# Antibody Fv variants against a Liquorilactobacillus PTS EIIA type-2 domain-containing protein

Target sequence: MKKIILWEPSFTVLNKASLLEAITDYLVKHGLIKDQKEAIIAINKREILGSTLIAPNLAIPHLKSYAIREAALIFVKLQNTLTDWQKDSQVERFIFTIVPEKCPVADLKMLKYFYIKLADDKKMEIFSHGSQKEIQKIL

Starting Fv, heavy (H:) and light (L:) chains, each numbered sequentially: VH: EVQLVQSGAEVKKPGESLKISCKGSGYSFTYRNIGWVRQMPGKGLEWMGFIHPLDSNTNYAPSFQGQVTISADKSISTAYLQWSSLKASDTAMYYCARGPLKFLGGDLGSWGQGTLVTVSS VL: DIQMTQSPSSLSASVGDRVTITCRASQSIIFYLAWYQQKPGKAPKLLIYAADYLESGVPSRFSGSGSGTDFTLTISSLQPEDFATYYCQQSYDYTSTFGQGTKVEIK

Modelled complex:
């Protein structure tokens, strides 16, 4: 499973739609997903089922799709907050979780470890408010 | 420290309404699910459902759908379990627990002390 | 709904015994399984989550194993404080479910 940190990346993000375009464009260019449009559709379909906010400023958008080539965790810290991710939200931190339909056993094990970290309140404090160095250490 | 403090024991008659509470502290209440678990006298644990306080997204186990209402008031960090018309078969211990993140799987690491509800003629 | 079946429903054991409790899911739950201990008059206590991850403060004599549909809780050397009822729980689906419980009694 690949682990990527995009700390205040240079792409212009004005809203949810432009964030999803920027992130999926990055993932296509780095060979992690096959189809940008299908990935955006799948993420939005998942968000309709219920909120992925796990802290005031942190969402964990995730999808499992045949359009995914490799499993990955992508931590994104935006320079500015988004106010349209969800009603009444101000979000600048994201952990995108992408998983192929047929996920290797090694990647499932790494995903298990990631879920363990999200159950830990101290790790959640770091994900929510920590520095890039702290995130890199625990991601 | 994460704490879930439930309202006190209740003695009710069939047909009466009831709303019991679960107040969370020591964590970000708004962004963690609260689950409800029933335990009838001498029986095992039964999952009733959960609520995500941020958006009030609620999920009920099939046998509890339409039988109870799960709600939350995030401004006071409190979740509720409510009956509009109690039955004698509702006699049980009711636990709240800081529930699973529905999309991540999860564990009930923090439990309330329980609320005993007795419904008898 | 994903049904969870525990075995046995009850067992008698002595202090120092190795105790094994199994839990079977009606479909694959990957590793989204937790184990709880409950003593009379008390709330359940989380022992193990993610199938084999020991909760903080839980003695190392407790261990979990399995993935997919078949899971095991093992107590390597039973202690007096371990006489309790044990439950498995899946959290793979939106609708979580518990096993029916296994009562561990003193012999």
């Amino acid at each position: 499973m690949k682990k990527i940190i995009l700390w205040e990346p240079s792409f212009t993000v004005l809203n949810k739609a432009s964030l999803l375009e920027a992130i999926t464009d990055y993932l296509v260019k780095h060979g992690l997903i096959k189809d940008q449009k299908e990935a955006i559709i799948a993420i939005n379909k998942r968000e309709i089922l219920g909120s992925t906010l796990i802290a005031p400023n942190l969402a964990i958008p995730h999808l499992k799709s045949y359009a995914i080539r490799e499993a990955a965790l992508i931590f994104v810290k935006l320079q500015n907050t988004l106010t349209d991710w969800q009603k009444d939200s101000q979000v600048e931190r994201f952990i995108f979780t992408i998983v192929p339909e047929k996920c290797p056993v090694a990647d499932l094990k790494m995903l298990k470890y990631f879920y363990i970290k999200l159950a830990d309140d101290k790790k959640m404090e770091i994900f929510s408010h920590g520095s890039q160095k702290e995130i890199q250490k625990i991601l | 420290e994460v704490q879930l403090v439930q309202s006190g024991a209740e003695v009710k008659k069939p047909g009466e309404s009831l709303k019991i509470s679960c107040k969370g502290s020591g964590y970000s209440f708004t962004y963690r699910n609260i689950g409800w678990v029933r335990q009838m006298p001498g029986k095992g644990l039964e999952w009733m459902g959960f609520i995500h306080p941020l958006d009030s997204n609620t999920n009920y186990a099939p046998s509890f759908q339409g039988q109870v209402t799960i709600s939350a008031d995030k401004s006071i960090s409190t979740a509720y379990l409510q009956w509009s018309s109690l039955k004698a078969s509702d006699t049980a211990m009711y636990y709240c627990a800081r529930g699973p993140l529905k999309f991540l799987g999860g564990d009930l690491g923090s439990w309330g002390q329980g609320t005993l509800v007795t419904v008898s003629s | 709904d994903i049904q969870m079946t525990q075995s046995p429903s009850s067992l008698s054991a002595s202090v120092g015994d190795r105790v094994t409790i199994t839990c079977r899911a009606s479909q694959s739950i990957i590793f989204y399984l937790a184990w709880y201990q409950q003593k009379p008059g008390k709330a359940p206590k989380l022992l193990i989550y993610a199938a084999d991850y020991l909760e903080s403060g839980v003695p190392s004599r407790f261990s979990g194993s399995g993935s997919g549909t078949d899971f095991t809780l093992t107590i390597s050397s039973l202690q007096p404080e371990d006489f309790a009822t044990y439950y498995c729980q899946q959290s793979y689906d939106y609708t979580s479910t518990f096993g029916q419980g296994t009562k561990v009694e003193i012999k």

All structures are computer models, and all binding effects are predicted from them rather than measured.

## Heavy-chain loops and their light-chain neighbours

With H:R32N + H:F103D, the predicted affinity for the target falls sharply. In the starting design, H:Arg32 has no stable contact, while H:Phe103 in CDR-H3 rests against target Arg46, Ile60 and His62 (unprefixed residues are the target's). The variant cannot be placed reliably, so the cause is unresolved and the starting design remains the parent sequence.

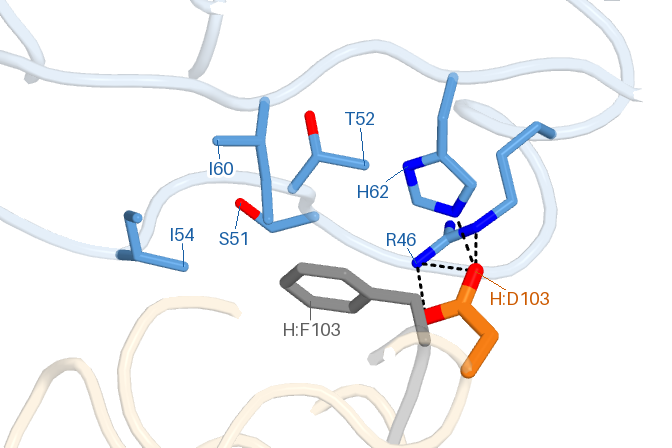
H:F103D near Arg46, Ile60 and His62, with the old side chain gray, the new one orange and target residues blue. Dashes in these pictures mark polar contacts in a single prediction; the text goes by what most predictions agree on, which may be fewer bonds.

The H:F103T + H:L104I variant's predicted hold is about as firm as the parent's. H:Thr103 gives up Ile60 but hydrogen-bonds to Arg46, and H:Ile104 keeps Ile60 while losing Tyr115 and Leu118. The polar gain may offset the lost packing. Neither edit is kept.

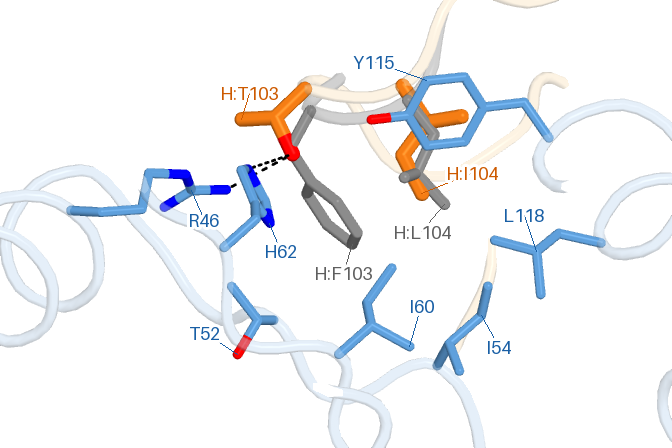
H:F103T + H:L104I with Arg46, Ile60, His62, Tyr115 and Leu118.

The predicted effect of H:L54R + L:F31L on binding is a reduction. H:Leu54 in CDR-H2 had covered Leu53, and L:Phe31 in CDR-L1 had lain against Lys112 and Tyr115. Adding charge at one greasy contact or removing the ring from the other could each be costly, but the modelled pose is too uncertain to tell.

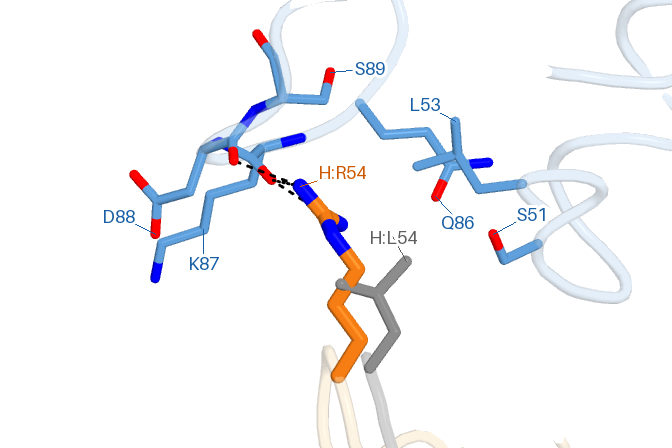
H:L54R near Ser51, Leu53 and Gln86.

With H:Y31R + H:L101M, computed affinity drops steeply. The parent's H:Tyr31 in CDR-H1 spans the Leu53–Ile54–Ala55–Pro56 loop, and H:Leu101 meets Ile54. No dependable pose emerges, though a flexible, charged arginine seems a poor substitute for a ring on this nonpolar surface.

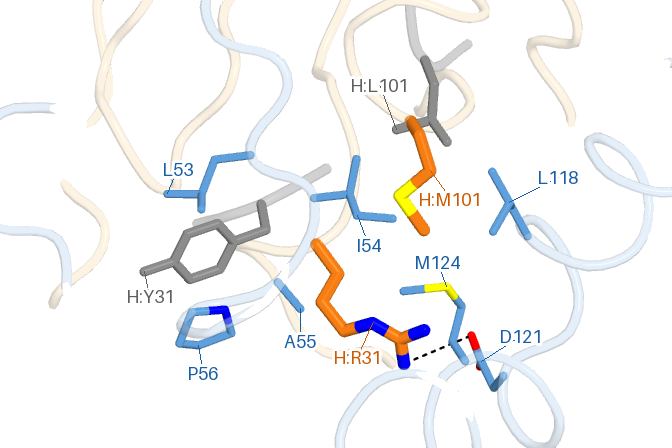
H:Y31R + H:L101M with the Leu53–Pro56 loop, Leu118 and Met124.

The H:H52Y + H:F103P variant's modelled hold is firmer than the parent's. Where H:His52 only grazed Leu53, the longer tyrosine hydrogen-bonds to its backbone. H:Pro103 keeps Ile60, trades Arg46 and His62 for Tyr115, and may stiffen CDR-H3. H:Leu101 also reaches Met124, although H:Lys102 comes near the like-charged Arg46. Both edits enter the parent sequence, their separate contributions unknown.

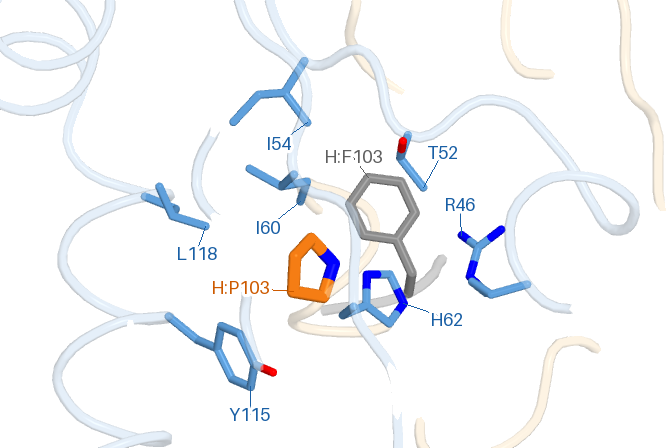
H:F103P among Arg46, Ile60, His62 and Tyr115.

The effect of H:Y31V + L:D52N on predicted binding is a large reduction. Valine is probably too short to cover Leu53–Pro56 as tyrosine does, and neutral asparagine cannot reproduce the salt bridge between L:Asp52 and Lys112. Both explanations are tentative because the variant has no trustworthy pose.

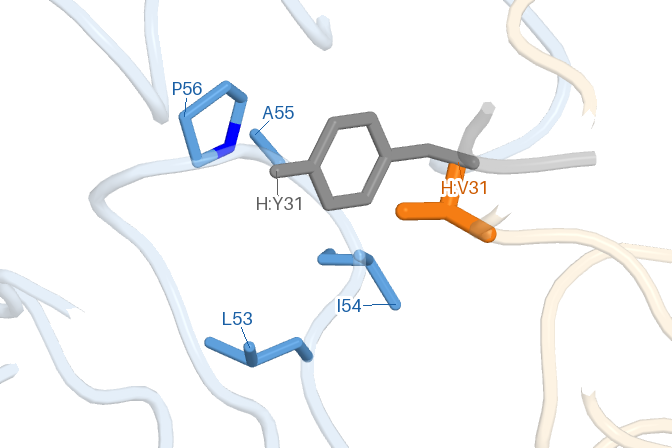
H:Y31V beside Leu53, Ile54, Ala55 and Pro56.

With H:Y31F + H:P100L, predicted affinity rises markedly. H:Phe31 covers the same loop as tyrosine, so the hydroxyl appears dispensable. H:Leu100 adds a nonpolar contact with Ala119, where proline had no lasting partner.

Nearby, H:Arg32 hydrogen-bonds to the Leu118 backbone, H:Lys102 meets Ile54, and H:Leu101 leaves Met124 for Tyr115, which H:Leu104 releases. The gain may therefore involve a resettling of CDR-H3. Both edits are carried forward.

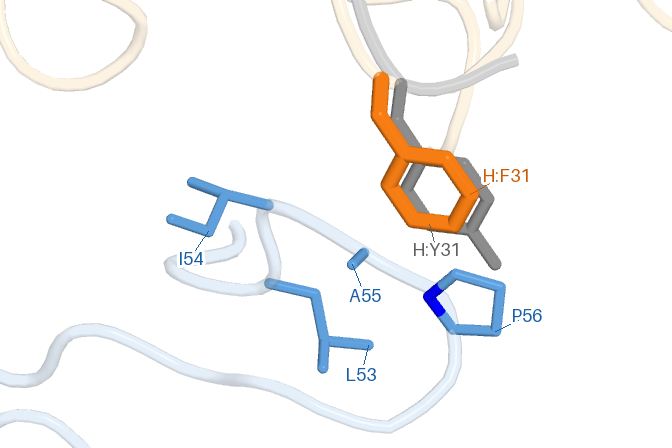
H:Y31F against the Leu53–Pro56 loop.

## CDR-L2 at Lys112 and Ile116

The L:A50E + L:Y53F variant's computed hold is much looser than the parent's. L:Ala50 fits against both Lys112 and Ile116, whereas glutamate retains only Lys112 and forms no salt bridge with it. L:Phe53 preserves tyrosine's contact with Ile116, but L:Phe31 slips from Tyr115 to Leu108. A long, charged side chain at position 50 may disturb the close fit against this helical face.

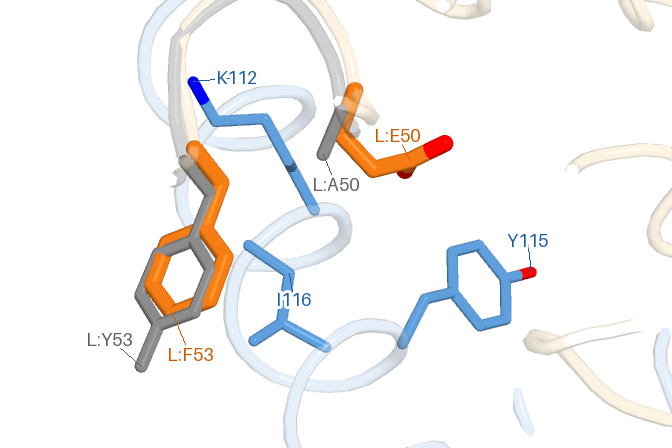
L:A50E + L:Y53F facing Lys112, Tyr115 and Ile116.

## CDR-H3 and the surrounding loops

The predicted effect of H:S28D + H:L101A is a large improvement. H:Asp28 in CDR-H1 just brushes Pro56, where serine had no steady partner. H:Ala101 gives up leucine's contact with Tyr115 and lies lightly against Leu118 and Ala119.

H:Leu104 regains Tyr115 and H:Lys102 moves clear of Arg46, while H:Arg32 loses its hydrogen bond to Leu118. The smaller residue at 101 may relieve crowding, but these contacts do not fully explain so large a gain. The pair joins the parent sequence.

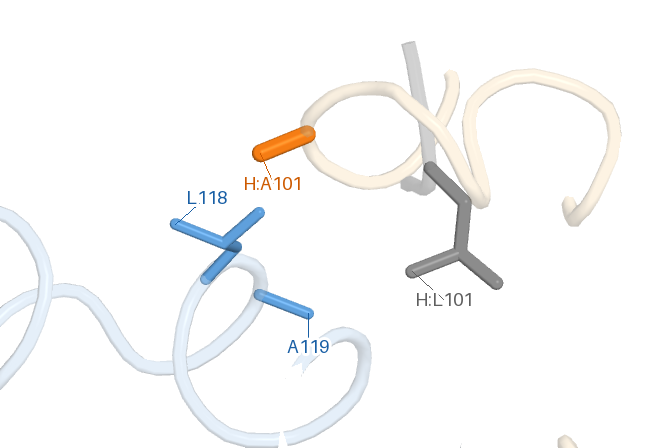
H:L101A near Leu118 and Ala119, with the previous binder superimposed on the new pose.

With H:P103E + L:Y94G, predicted affinity stays about where it was. H:Glu103 keeps proline's contacts with Ile60 and Tyr115 and adds Leu118, while glycine removes the faint contact of L:Tyr94 in CDR-L3 with Arg46. H:Arg98 forms a salt bridge with Asp121, and H:Arg32 engages Leu118 and Ala119, but H:Leu100 leaves Ala119. An acidic residue thus appears tolerable at 103 in this setting. The parent sequence is unchanged.

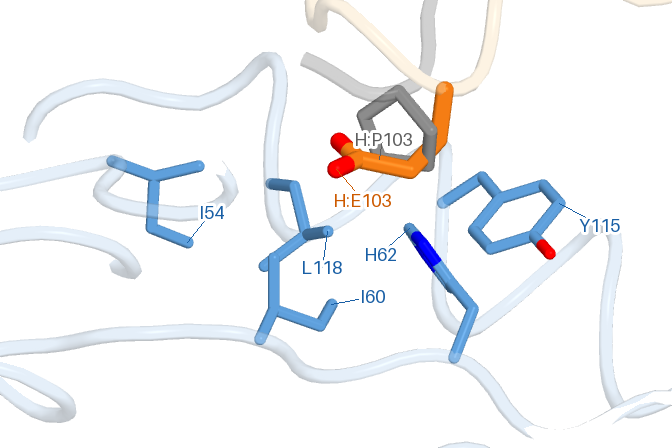
H:P103E with Ile60, Tyr115 and Leu118.

The H:L54S + L:A50R variant's predicted hold is far looser than the parent's. H:Ser54 exchanges nonpolar contact with Leu53 for hydrogen bonding to Gln86. L:Arg50 hydrogen-bonds through its backbone to Lys112, but brings a like charge beside it and loses Ile116.

L:Phe31 also comes off Tyr115, H:Pro103 off Ile60 and H:Leu100 off Ala119. Glutamate and arginine at light-chain position 50 accompany the same losses at Tyr115 and Ile116, suggesting that size matters more than the sign of the charge.

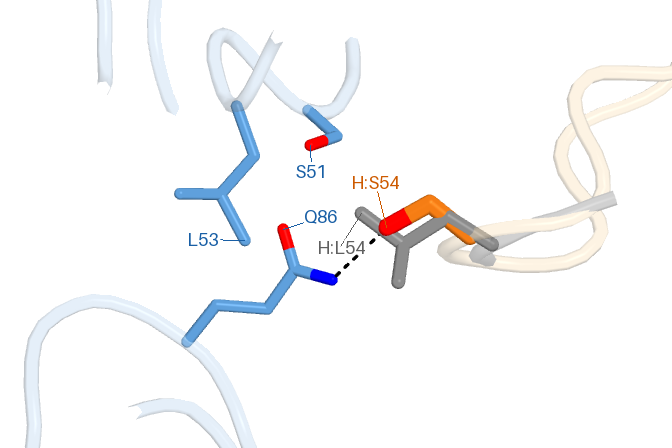
H:L54S with Ser51, Leu53 and Gln86.

The computed effect of H:A101G + H:L104F on binding is a severe reduction. Glycine skims Leu118 and Ala119 as alanine does, and phenylalanine keeps leucine's contacts with Tyr115 and Ile116. The only evident loss is between H:Pro103 and Ile60. Added flexibility or bulk may shift the loop, but the contacts explain little of the decline.

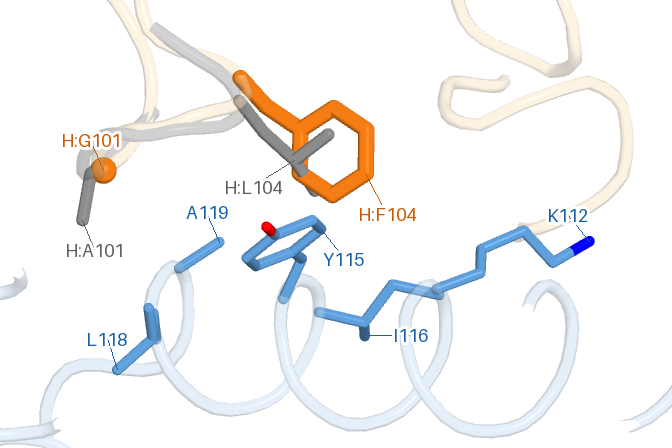
H:A101G + H:L104F beside Tyr115, Ile116, Leu118 and Ala119.

With H:L54Y + H:P103L, modelled affinity falls. Both side chains reach further: H:Tyr54 adds Ser51 and Gln86 to Leu53, and H:Leu103 adds His62 and Leu118 to Ile60 and Tyr115. H:Ala101 also settles against Leu118 and Ala119. However, H:Leu100 loses Ala119 and H:Lys102 again approaches Arg46, so repulsion or an altered loop shape may outweigh the extra packing.

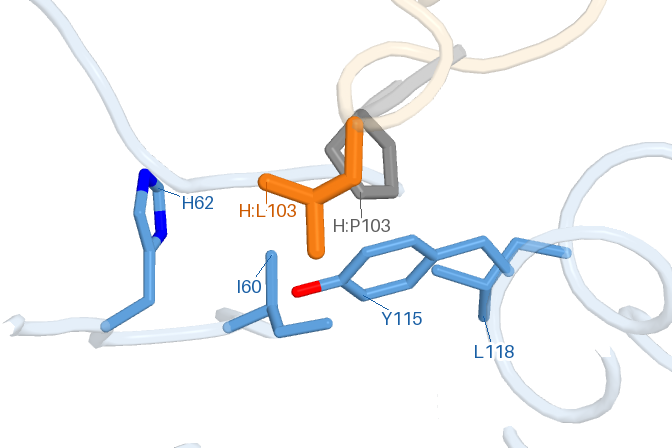
H:P103L among Ile60, His62, Tyr115 and Leu118.

## The position 31 rings and the CDR-H3 tip

The H:F31W + L:F31L variant's predicted hold is considerably looser than the parent's. H:Trp31 covers the same Leu53–Pro56 stretch as phenylalanine, but L:Leu31 abandons Lys112 and Tyr115 for Lys109, and L:Ile30 meets Leu108. H:Arg32 loses a salt bridge with Asp121, H:Ala101 replaces H:Leu100 on Ala119, and H:Lys102 nears Arg46. Both variants containing L:F31L decline, which suggests that this ring matters, although neither isolates it.

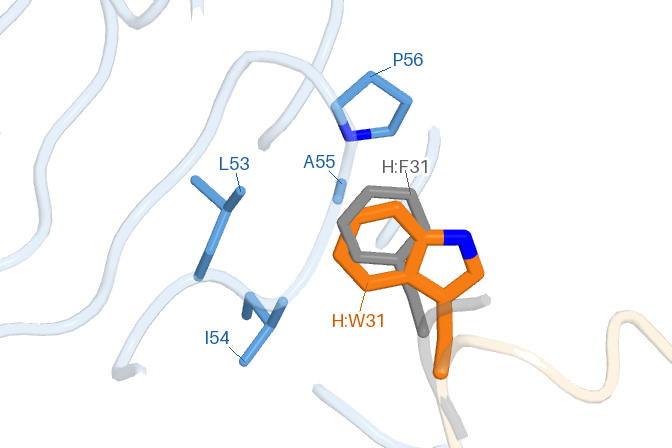
H:F31W over Leu53, Ile54, Ala55 and Pro56.

The effect of H:P103W + H:L104V on computed binding is a reduction. Tryptophan keeps Ile60 and reaches His62 and Leu118 but leaves Tyr115, while the shorter valine keeps Tyr115 and loses Ile116. L:Phe31 also loses Tyr115. New contacts from H:Ala101 to Tyr115 and Leu118, and a salt bridge from H:Arg98 to Asp121, apparently fail to compensate.

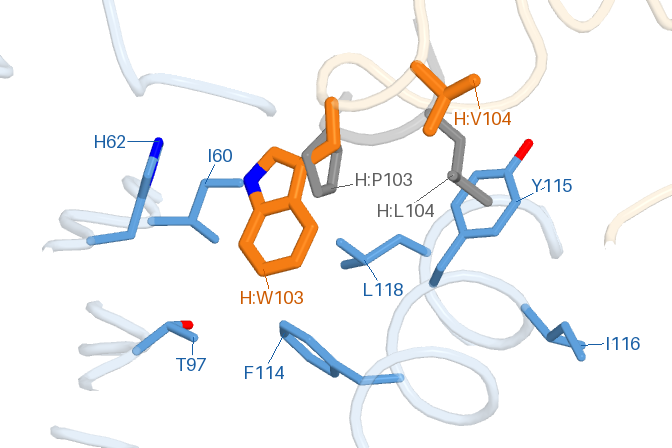
H:P103W + H:L104V with Ile60, His62, Tyr115, Ile116 and Leu118.

## Final design and target preferences

The best design carries H:S28D + H:Y31F + H:H52Y + H:P100L + H:L101A + H:F103P, with the light chain unchanged. It is predicted to bind far better than the starting design, and its interface is modelled with confidence.

Final sequence: VH: EVQLVQSGAEVKKPGESLKISCKGSGYDFTFRNIGWVRQMPGKGLEWMGFIYPLDSNTNYAPSFQGQVTISADKSISTAYLQWSSLKASDTAMYYCARGLAKPLGGDLGSWGQGTLVTVSS VL: DIQMTQSPSSLSASVGDRVTITCRASQSIIFYLAWYQQKPGKAPKLLIYAADYLESGVPSRFSGSGSGTDFTLTISSLQPEDFATYYCQQSYDYTSTFGQGTKVEIK

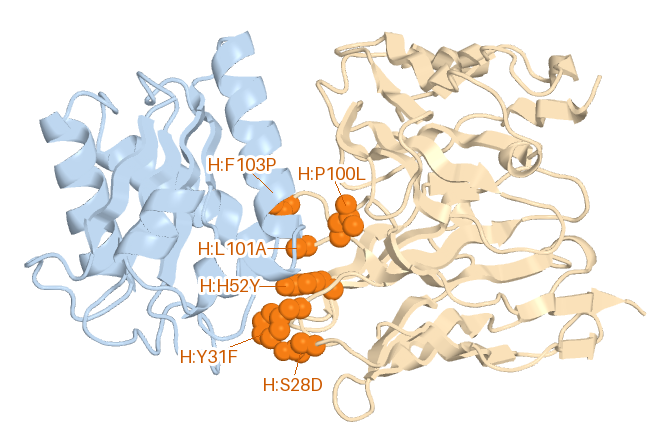
The final complex, with the target pale blue, the binder pale orange and side chains that differ from the start as orange spheres.

Because the edits come in pairs, single-position preferences are inferences. On the target's Leu53–Pro56 loop, the predictions favor an aromatic ring, phenylalanine, at H:31 and leucine at H:54. H:Tyr52, H:Asp55, H:Asn57 and H:Lys102 supply hydrogen bonds to the backbone of Leu49, Ser51 and Leu53.

In CDR-H3, they favor modest nonpolar side chains: H:Leu100 on Ala119, a small H:Ala101, H:Pro103 on Ile60 and Tyr115, and H:Leu104 on Tyr115 and Ile116. Position 103 also appears to tolerate threonine or glutamate. On the helical face, they favor keeping L:Phe31 against Lys112 and Tyr115, a small L:Ala50, and L:Tyr49 and L:Tyr53 around Ile116. Salt bridges from L:Asp52 to Lys112 and from H:Arg32 to Asp121 complement this packing.

The predictions disfavor variants that remove either position 31 ring or enlarge the heavy-chain one to tryptophan, replace H:Leu54, place long charged residues at L:50, or combine glycine at H:101 with bulk at H:104. They also disfavor those with leucine or tryptophan at H:103, even though these side chains reach more of the target.